# Side-chain swaps in a minibinder against HPr

The target is the phosphocarrier protein HPr from Bacillaceae: MESTEHFSIAQNFSSKKVFQLVSVANQFESNILIELNEKKLNAKSLLSVGMLHGLNGRICVHAEGTDSKTALHELKRICLD

The starting design is a 76-residue minibinder: SEEFEKEYEKVSPEEKEKFKKYLEENPDFYKMLSELVREDFEEFKKMFKSLDPDDRIVLLVNIKMLKEEEKKNGNN

Structure prediction before any mutation:
Amino acid sequence: MESTEHFSIAQNFSSKKVFQLVSVANQFESNILIELNEKKLNAKSLLSVGMLHGLNGRICVHAEGTDSKTALHELKRICLD
Amino acid sequence: SEEFEKEYEKVSPEEKEKFKKYLEENPDFYKMLSELVREDFEEFKKMFKSLDPDDRIVLLVNIKMLKEEEKKNGNN
């Protein structure tokens, strides 16, 4: 099952938000990719998602797995919080 | 802290050096990780358990580097 969300991040990604995204993403079975500025990042990798630190803009999150819809809902909430 | 020291000692010397070099070459990333460890250690501990192995290793190296920096400053 695949789910995709597009939304905009107005404030720069803080260190806490980066950690929060990675930690929460690792709680789901789905494979999750975050795309910003044509960079595709593994949402479960801190080394990958850390590249978002200090950035903002239009983001695409794609999840593939049985819990993909719930995963995107939680990640969107964290991004927009 | 003794728990993280034990986990650090399990990391191979090659991985310790690899991630130390990475953090030295990426000071903004090092600063980002250091802020979380310092500002909200209880939240950090919860997140640590859910991270993949490479991320856990980079954080262990980060903690070690912070501890070594604090020793240097405390000796002055």

The site on HPr is largely helical. Val18, Phe19, Val22, Leu46, Leu47 and Gly50 form a nonpolar surface, bordered by polar residues including Ser15, Ser23, Gln27, Lys44, Ser45 and His53. The binder meets it mainly through helices 3 and 4.

All structures and binding effects here are model predictions, and experiments might show something different. Each round makes one swap in the binder and compares the result with the parent, the best design so far.

## Round 1: Asp55→His

Problem: Asp55, in binder helix 4, lies against HPr's Ser45 and Leu46 and hydrogen-bonds to the backbone of Leu46 and Leu47. What happens with histidine here?

Solution: The modelled interaction gets much weaker, and the parent stays. No reliable bound arrangement emerges. The ring may be too bulky to sit so near the target's backbone.

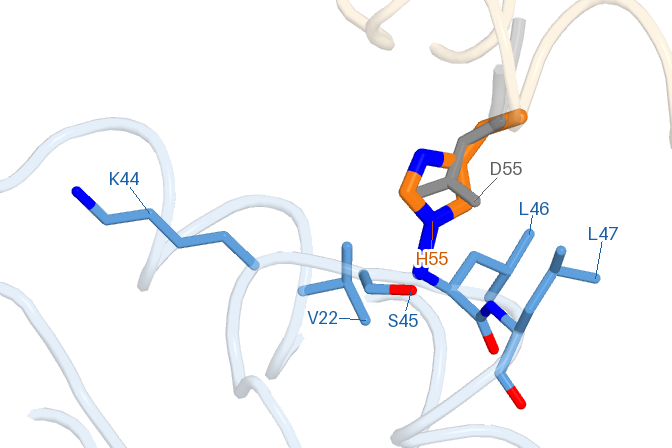
Asp55→His, with the old side chain gray, the new one orange and target residues blue, including Ser45, Leu46 and Leu47. Throughout, dashed lines are the polar contacts of just the one model drawn; the text counts only contacts that most of the models share.

## Round 2: Met32→Gln

Problem: Met32, in binder helix 3, nestles among HPr's Ser15, Val18, Gly50 and His53. How does glutamine compare?

Solution: Predicted affinity is far lower, so methionine stays. The binder's placement becomes uncertain. Glutamine has similar reach, but its polar amide is probably costly to bury beside Val18 and Gly50.

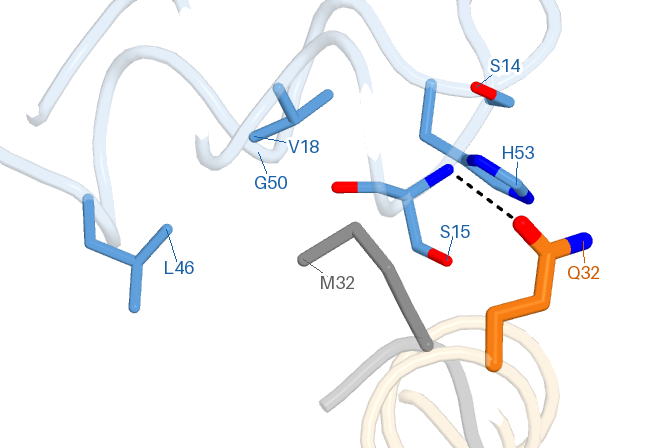
Met32→Gln among HPr's Ser15, Val18, Gly50 and His53.

## Round 3: Asp52→Thr

Problem: Asp52, in a binder loop, only grazes HPr's Lys44 and Ser45. What does threonine do?

Solution: Predicted binding is about the same, and the parent is kept. Threonine just brushes Ser45, which suggests that one marginal contact has replaced another.

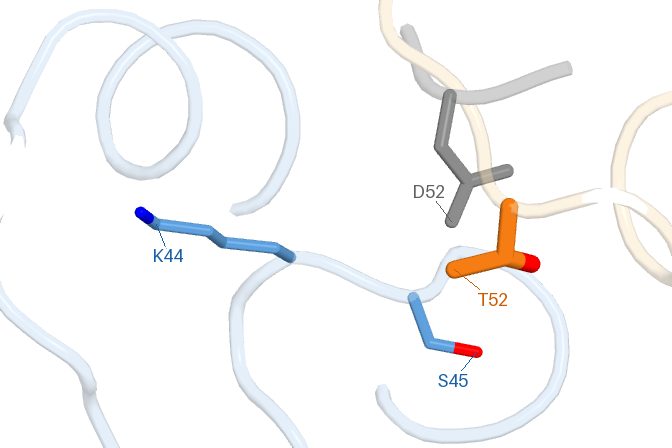
Asp52→Thr beside HPr's Lys44 and Ser45.

## Round 4: Met32→Tyr

Problem: The binder's Met32 touches Ser15, Val18, Gly50 and His53 of HPr. What if it becomes an aromatic tyrosine?

Solution: The variant is predicted to bind worse and is set aside. Its contacts cannot be assigned with confidence. A rigid ring may not fit where flexible methionine does.

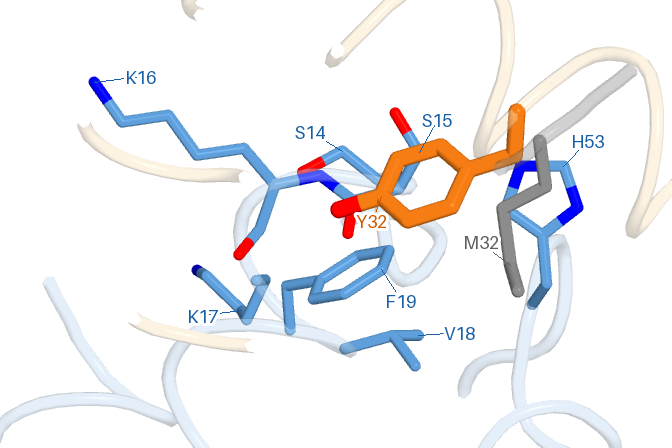
Met32→Tyr, laid onto the parent's pose, near HPr's Ser15, Val18, Phe19 and His53.

## Round 5: Phe29→Ile

Problem: Phe29, in binder helix 3, covers HPr's Leu46, Leu47 and Gly50. How does the smaller isoleucine fare?

Solution: The modelled interaction hardly changes, and Phe29 stays. Isoleucine keeps only a faint contact with Leu47. The contacts do not explain why losing so much packing costs so little.

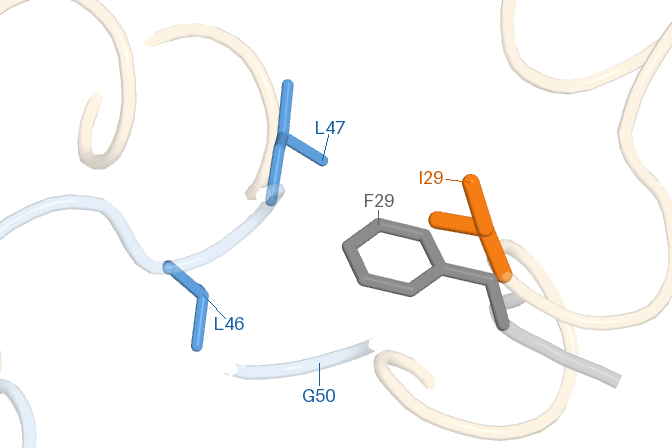
Phe29→Ile opposite HPr's Leu46, Leu47 and Gly50.

## Round 6: Glu35→Arg

Problem: Glu35, in binder helix 3, hydrogen-bonds to HPr's Ser15. What follows from reversing its charge with arginine?

Solution: Predicted affinity drops sharply, and the swap is discarded. The complex has no dependable geometry. Arginine cannot accept a hydrogen bond as glutamate can, and its length or positive charge may also suit this edge poorly.

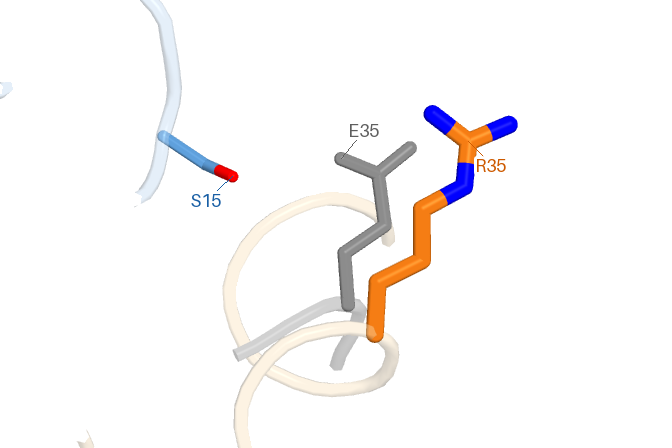
Glu35→Arg, laid onto the parent's pose, with HPr's Ser15.

## Round 7: Asp55→Val

Problem: The binder's Asp55 hydrogen-bonds to the target backbone at Leu46 and Leu47. How does nonpolar valine do beside these leucines?

Solution: This design is predicted to bind far worse, so aspartate remains. No clear binding mode is found. Valine branches close to its own backbone and may crowd the target's while offering it no hydrogen bond.

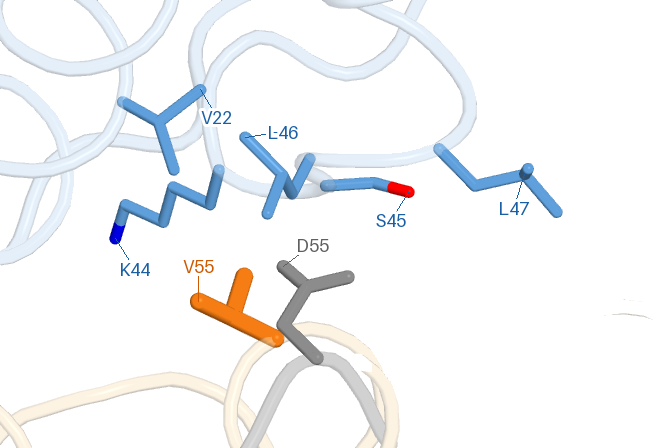
Asp55→Val near HPr's Ser45, Leu46 and Leu47.

## Round 8: Met47→Phe

Problem: Met47, in binder helix 3, rests against HPr's Phe19 and Ser23. What does phenylalanine change?

Solution: Predicted affinity stays roughly level, and the parent stands. The ring meets HPr's Phe19 and Leu46, while binder Ser50 gains contact with Ser23 and binder Leu51 with Leu46. The hydrogen bonds from binder Glu35 to Ser15 and binder Asp55 to the Leu47 backbone disappear, so gains and losses may cancel.

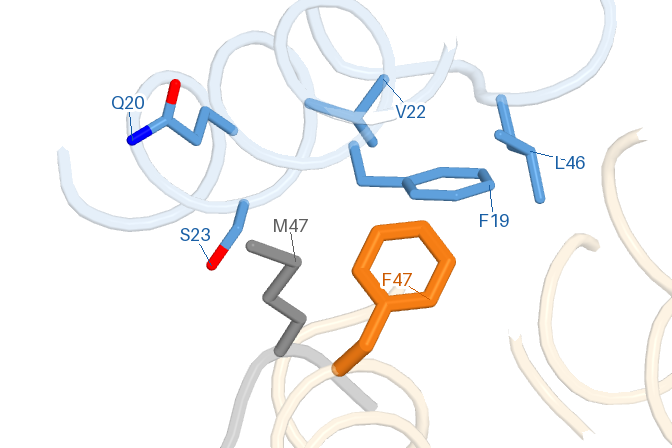
Met47→Phe with HPr's Phe19, Ser23 and Leu46.

## Round 9: Asp55→Ala

Problem: The binder's Asp55 touches HPr's Ser45 and Leu46 and hydrogen-bonds to the nearby backbone. What happens when it is trimmed to alanine?

Solution: The variant is predicted to bind about as well, and the parent is retained. Alanine still touches Leu46. Binder Leu51 gains HPr's Phe19 and binder Asp52 settles against Lys44 and Ser45, while binder Leu33 and Leu59 lose Leu46. Aspartate's hydrogen bonds thus seem dispensable if the replacement is small enough to let the interface adjust.

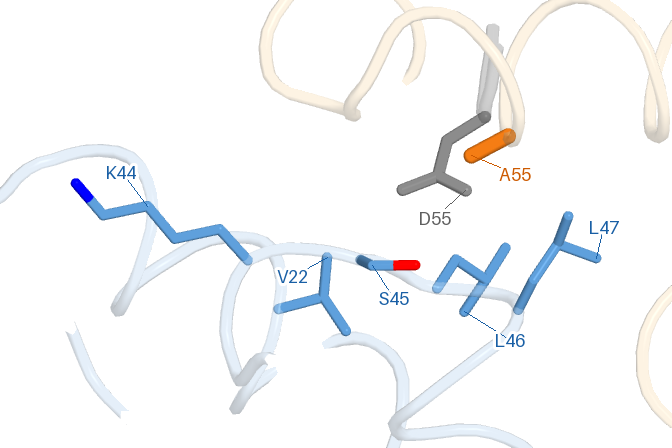
Asp55→Ala beside HPr's Lys44, Ser45, Leu46 and Leu47.

## Round 10: Asp55→Arg

Problem: What if long, positively charged arginine takes the place of binder Asp55 against HPr's Ser45, Leu46 and Leu47?

Solution: The modelled interaction gets weaker, and the swap is dropped. The binder has no well-defined position. Backbone NH groups favor hydrogen-bond acceptors, so a bulky donor is probably a poor match.

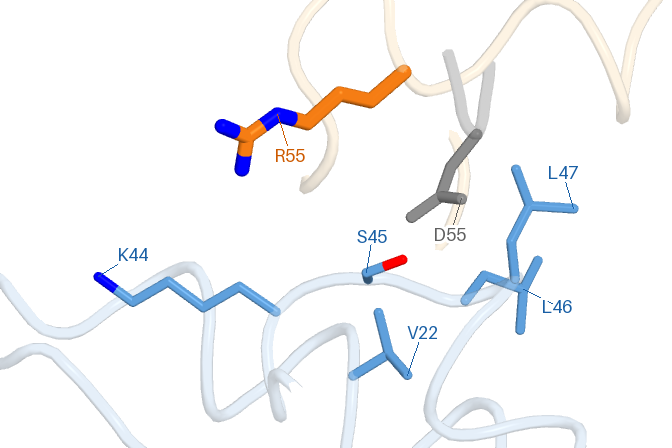
Asp55→Arg, laid onto the parent's pose, near HPr's Lys44, Ser45, Leu46 and Leu47.

## Round 11: Val58→Trp

Problem: Val58, in binder helix 4, leans on HPr's Leu47. What does the larger surface of tryptophan bring?

Solution: Much lower predicted affinity leaves the parent in place. No trustworthy docking results, plausibly because the indole needs more room than the gap beside Leu47 allows.

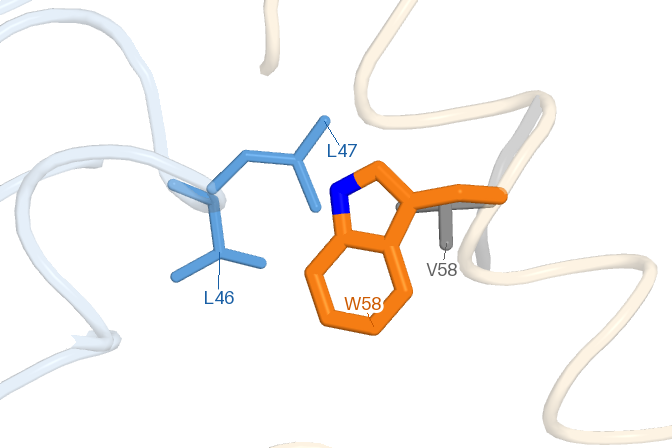
Val58→Trp next to HPr's Leu46 and Leu47.

## Round 12: Leu36→Ile

Problem: Leu36, in binder helix 3, contacts HPr's Phe19. How does its isomer isoleucine compare?

Solution: The variant is predicted to bind better and becomes the parent. Ile36 keeps Phe19 and also reaches HPr's Ser15. Moving the branch nearer the backbone appears to improve the fit while preserving nonpolar character.

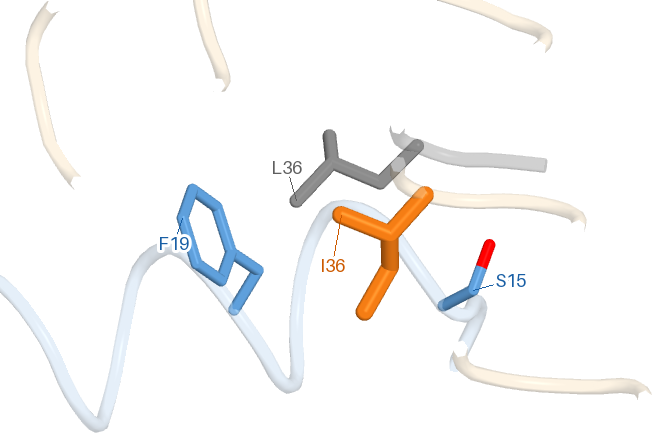
Leu36→Ile with HPr's Ser15 and Phe19.

## Round 13: Ser50→Gln

Problem: Ser50, in binder helix 3, skims HPr's Ser23 and Asn26. What does a longer polar side chain, glutamine, do?

Solution: There is little change in predicted affinity, so serine stays. Glutamine reaches HPr's Gln27, but a contact on this polar rim may offer little over contact with water.

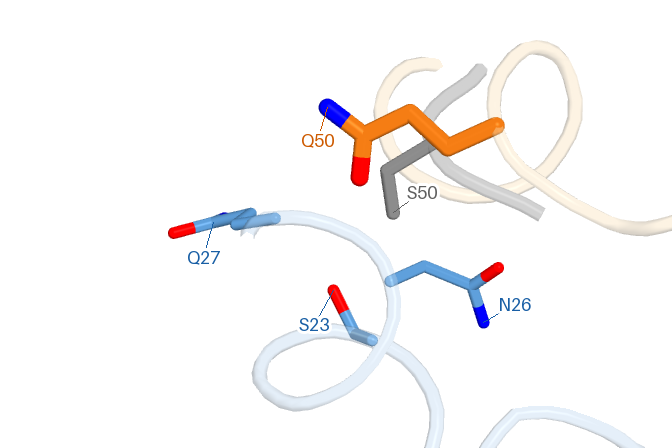
Ser50→Gln near HPr's Ser23, Asn26 and Gln27.

## Round 14: Phe44→Val

Problem: Phe44, in binder helix 3, sits against HPr's Phe19. What happens when valine replaces the ring?

Solution: The modelled interaction gets stronger, and Val44 joins Ile36 in the parent. Valine still touches Phe19. The smaller group may let that ring settle more comfortably, though the contacts alone do not explain the gain.

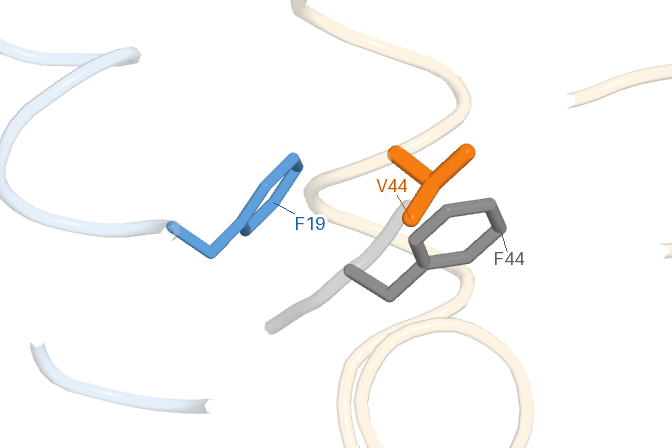
Phe44→Val beside HPr's Phe19.

## Round 15: Met32→Leu

Problem: The binder's Met32 spans HPr's Ser15, Val18, Gly50 and His53. How does leucine, also nonpolar and similar in size, perform?

Solution: It is predicted to bind far worse, and methionine is kept. Of those partners, only Ser15 remains. Taken with glutamine and tyrosine, this suggests the position needs a slender, flexible shape as well as nonpolar chemistry.

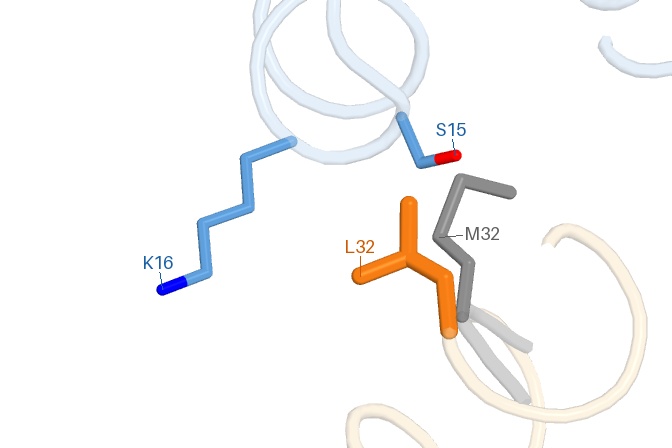
Met32→Leu, with the old binder laid onto the new pose, near HPr's Ser15 and Lys16.

## Round 16: Val58→Lys

Problem: The binder's Val58 touches HPr's Leu47. What is the effect of lysine here?

Solution: Predicted affinity is much lower, so valine remains. Lysine finds no lasting target contact. Binder Phe29 and Met32 lose HPr's Gly50, and binder Glu43 loses Phe19. Binder Ile36 now touches HPr's Lys16, binder Asp40 forms a salt bridge with it, and binder Met47 reaches HPr's Gln20. A charge beside Leu47 probably shifts the binder into a poorer fit.

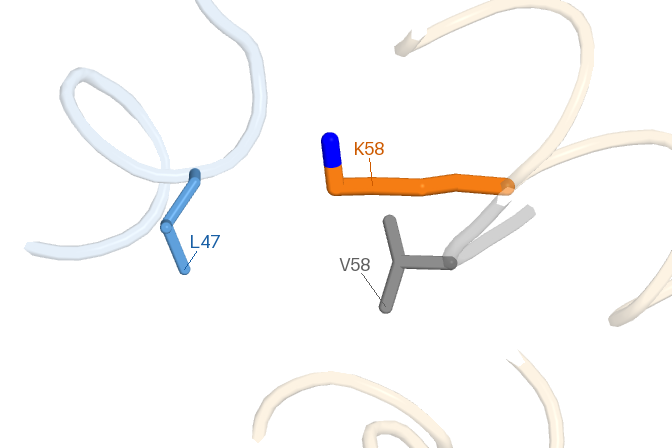
Val58→Lys with HPr's Leu47.

## Round 17: Asp55→Arg

Problem: The parent now carries Ile36 and Val44, and its Asp55 still hydrogen-bonds to the backbone of HPr's Leu46 and Leu47. How does arginine fare in this setting?

Solution: The modelled interaction gets far weaker, and the parent is unchanged. Again no convincing complex forms, suggesting that the helix 3 swaps do not relieve the mismatch here.

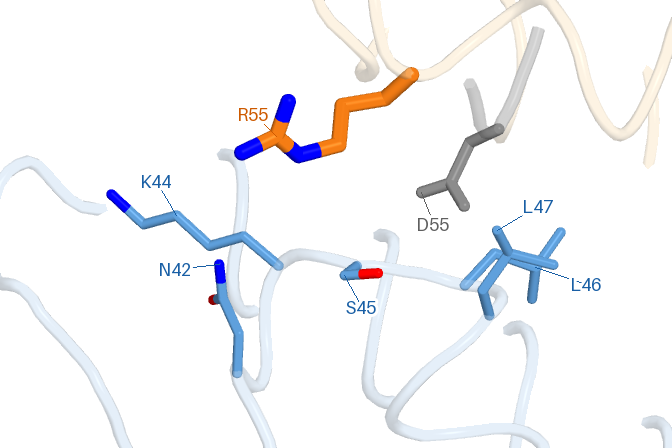
Asp55→Arg near HPr's Asn42, Lys44, Ser45, Leu46 and Leu47.

## Round 18: Asp28→Tyr

Problem: Asp28, in binder helix 3, makes only glancing contact with HPr's His53. What does tyrosine do?

Solution: The variant is predicted to bind much worse and is not kept. Tyrosine's contact with His53 is similarly faint, so the contacts leave the loss unexplained.

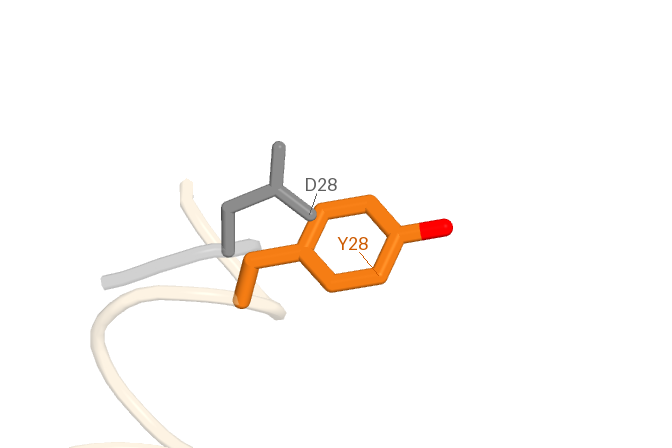
Asp28→Tyr, with no target residue close enough to be drawn.

## Round 19: Asp52→Leu

Problem: The binder's loop residue Asp52 lies just within reach of HPr's Lys44 and Ser45. What happens with leucine?

Solution: Predicted affinity is higher, and the swap is carried forward. Leu52 rests against both residues, and binder Met47 gains contact with HPr's Gln27. Leucine may reach the hydrocarbon part of Lys44 in a way the shorter threonine cannot.

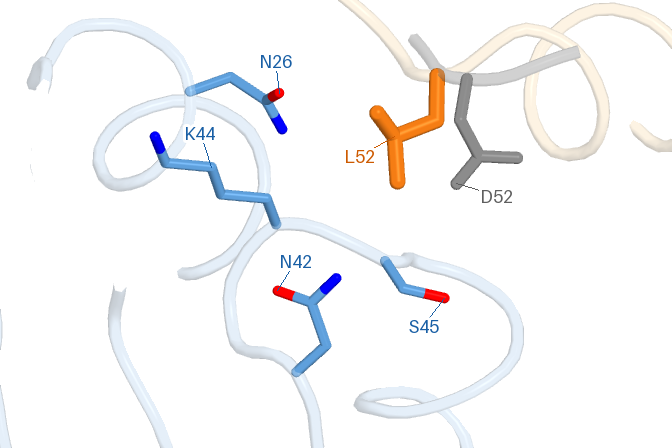
Asp52→Leu with HPr's Asn26, Asn42, Lys44 and Ser45.

## Leu36→Ile + Phe44→Val + Asp52→Leu

The best design of the series combines these swaps: SEEFEKEYEKVSPEEKEKFKKYLEENPDFYKMLSEIVREDFEEVKKMFKSLLPDDRIVLLVNIKMLKEEEKKNGNN

It is predicted to bind far better than the starting design, and its interface is modelled with confidence.

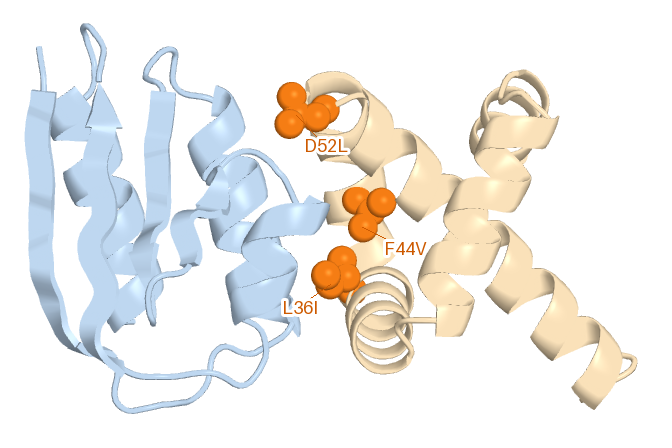
The final complex, with HPr pale blue, the binder pale orange and the changed side chains Ile36, Val44 and Leu52 as orange spheres.

## What HPr wants from a binder

The predictions favor closely fitted nonpolar cover over two patches. HPr's Leu46 and Leu47 are covered by the binder's Tyr22, Phe29, Leu33, Val58 and Leu59, with isoleucine tolerated at 29. HPr's Phe19 meets the binder's Ile36, Glu43 and Val44, and compact, beta-branched residues are preferred at 36 and 44.

Elsewhere on the binder, they favor methionine at 32, reaching between HPr's Val18 and Gly50, and leucine at 52, against Lys44 and Ser45. Position 55 suits either aspartate, which hydrogen-bonds to the target backbone, or a small alanine. Glutamate at 35 supplies a hydrogen bond to HPr's Ser15.

Predicted binding suffers with histidine, valine or arginine at 55; glutamine, tyrosine or leucine at 32; tryptophan or lysine at 58; arginine at 35; and tyrosine at 28. On this surface, the modelled interaction appears to depend more on a side chain's fit than on added bulk.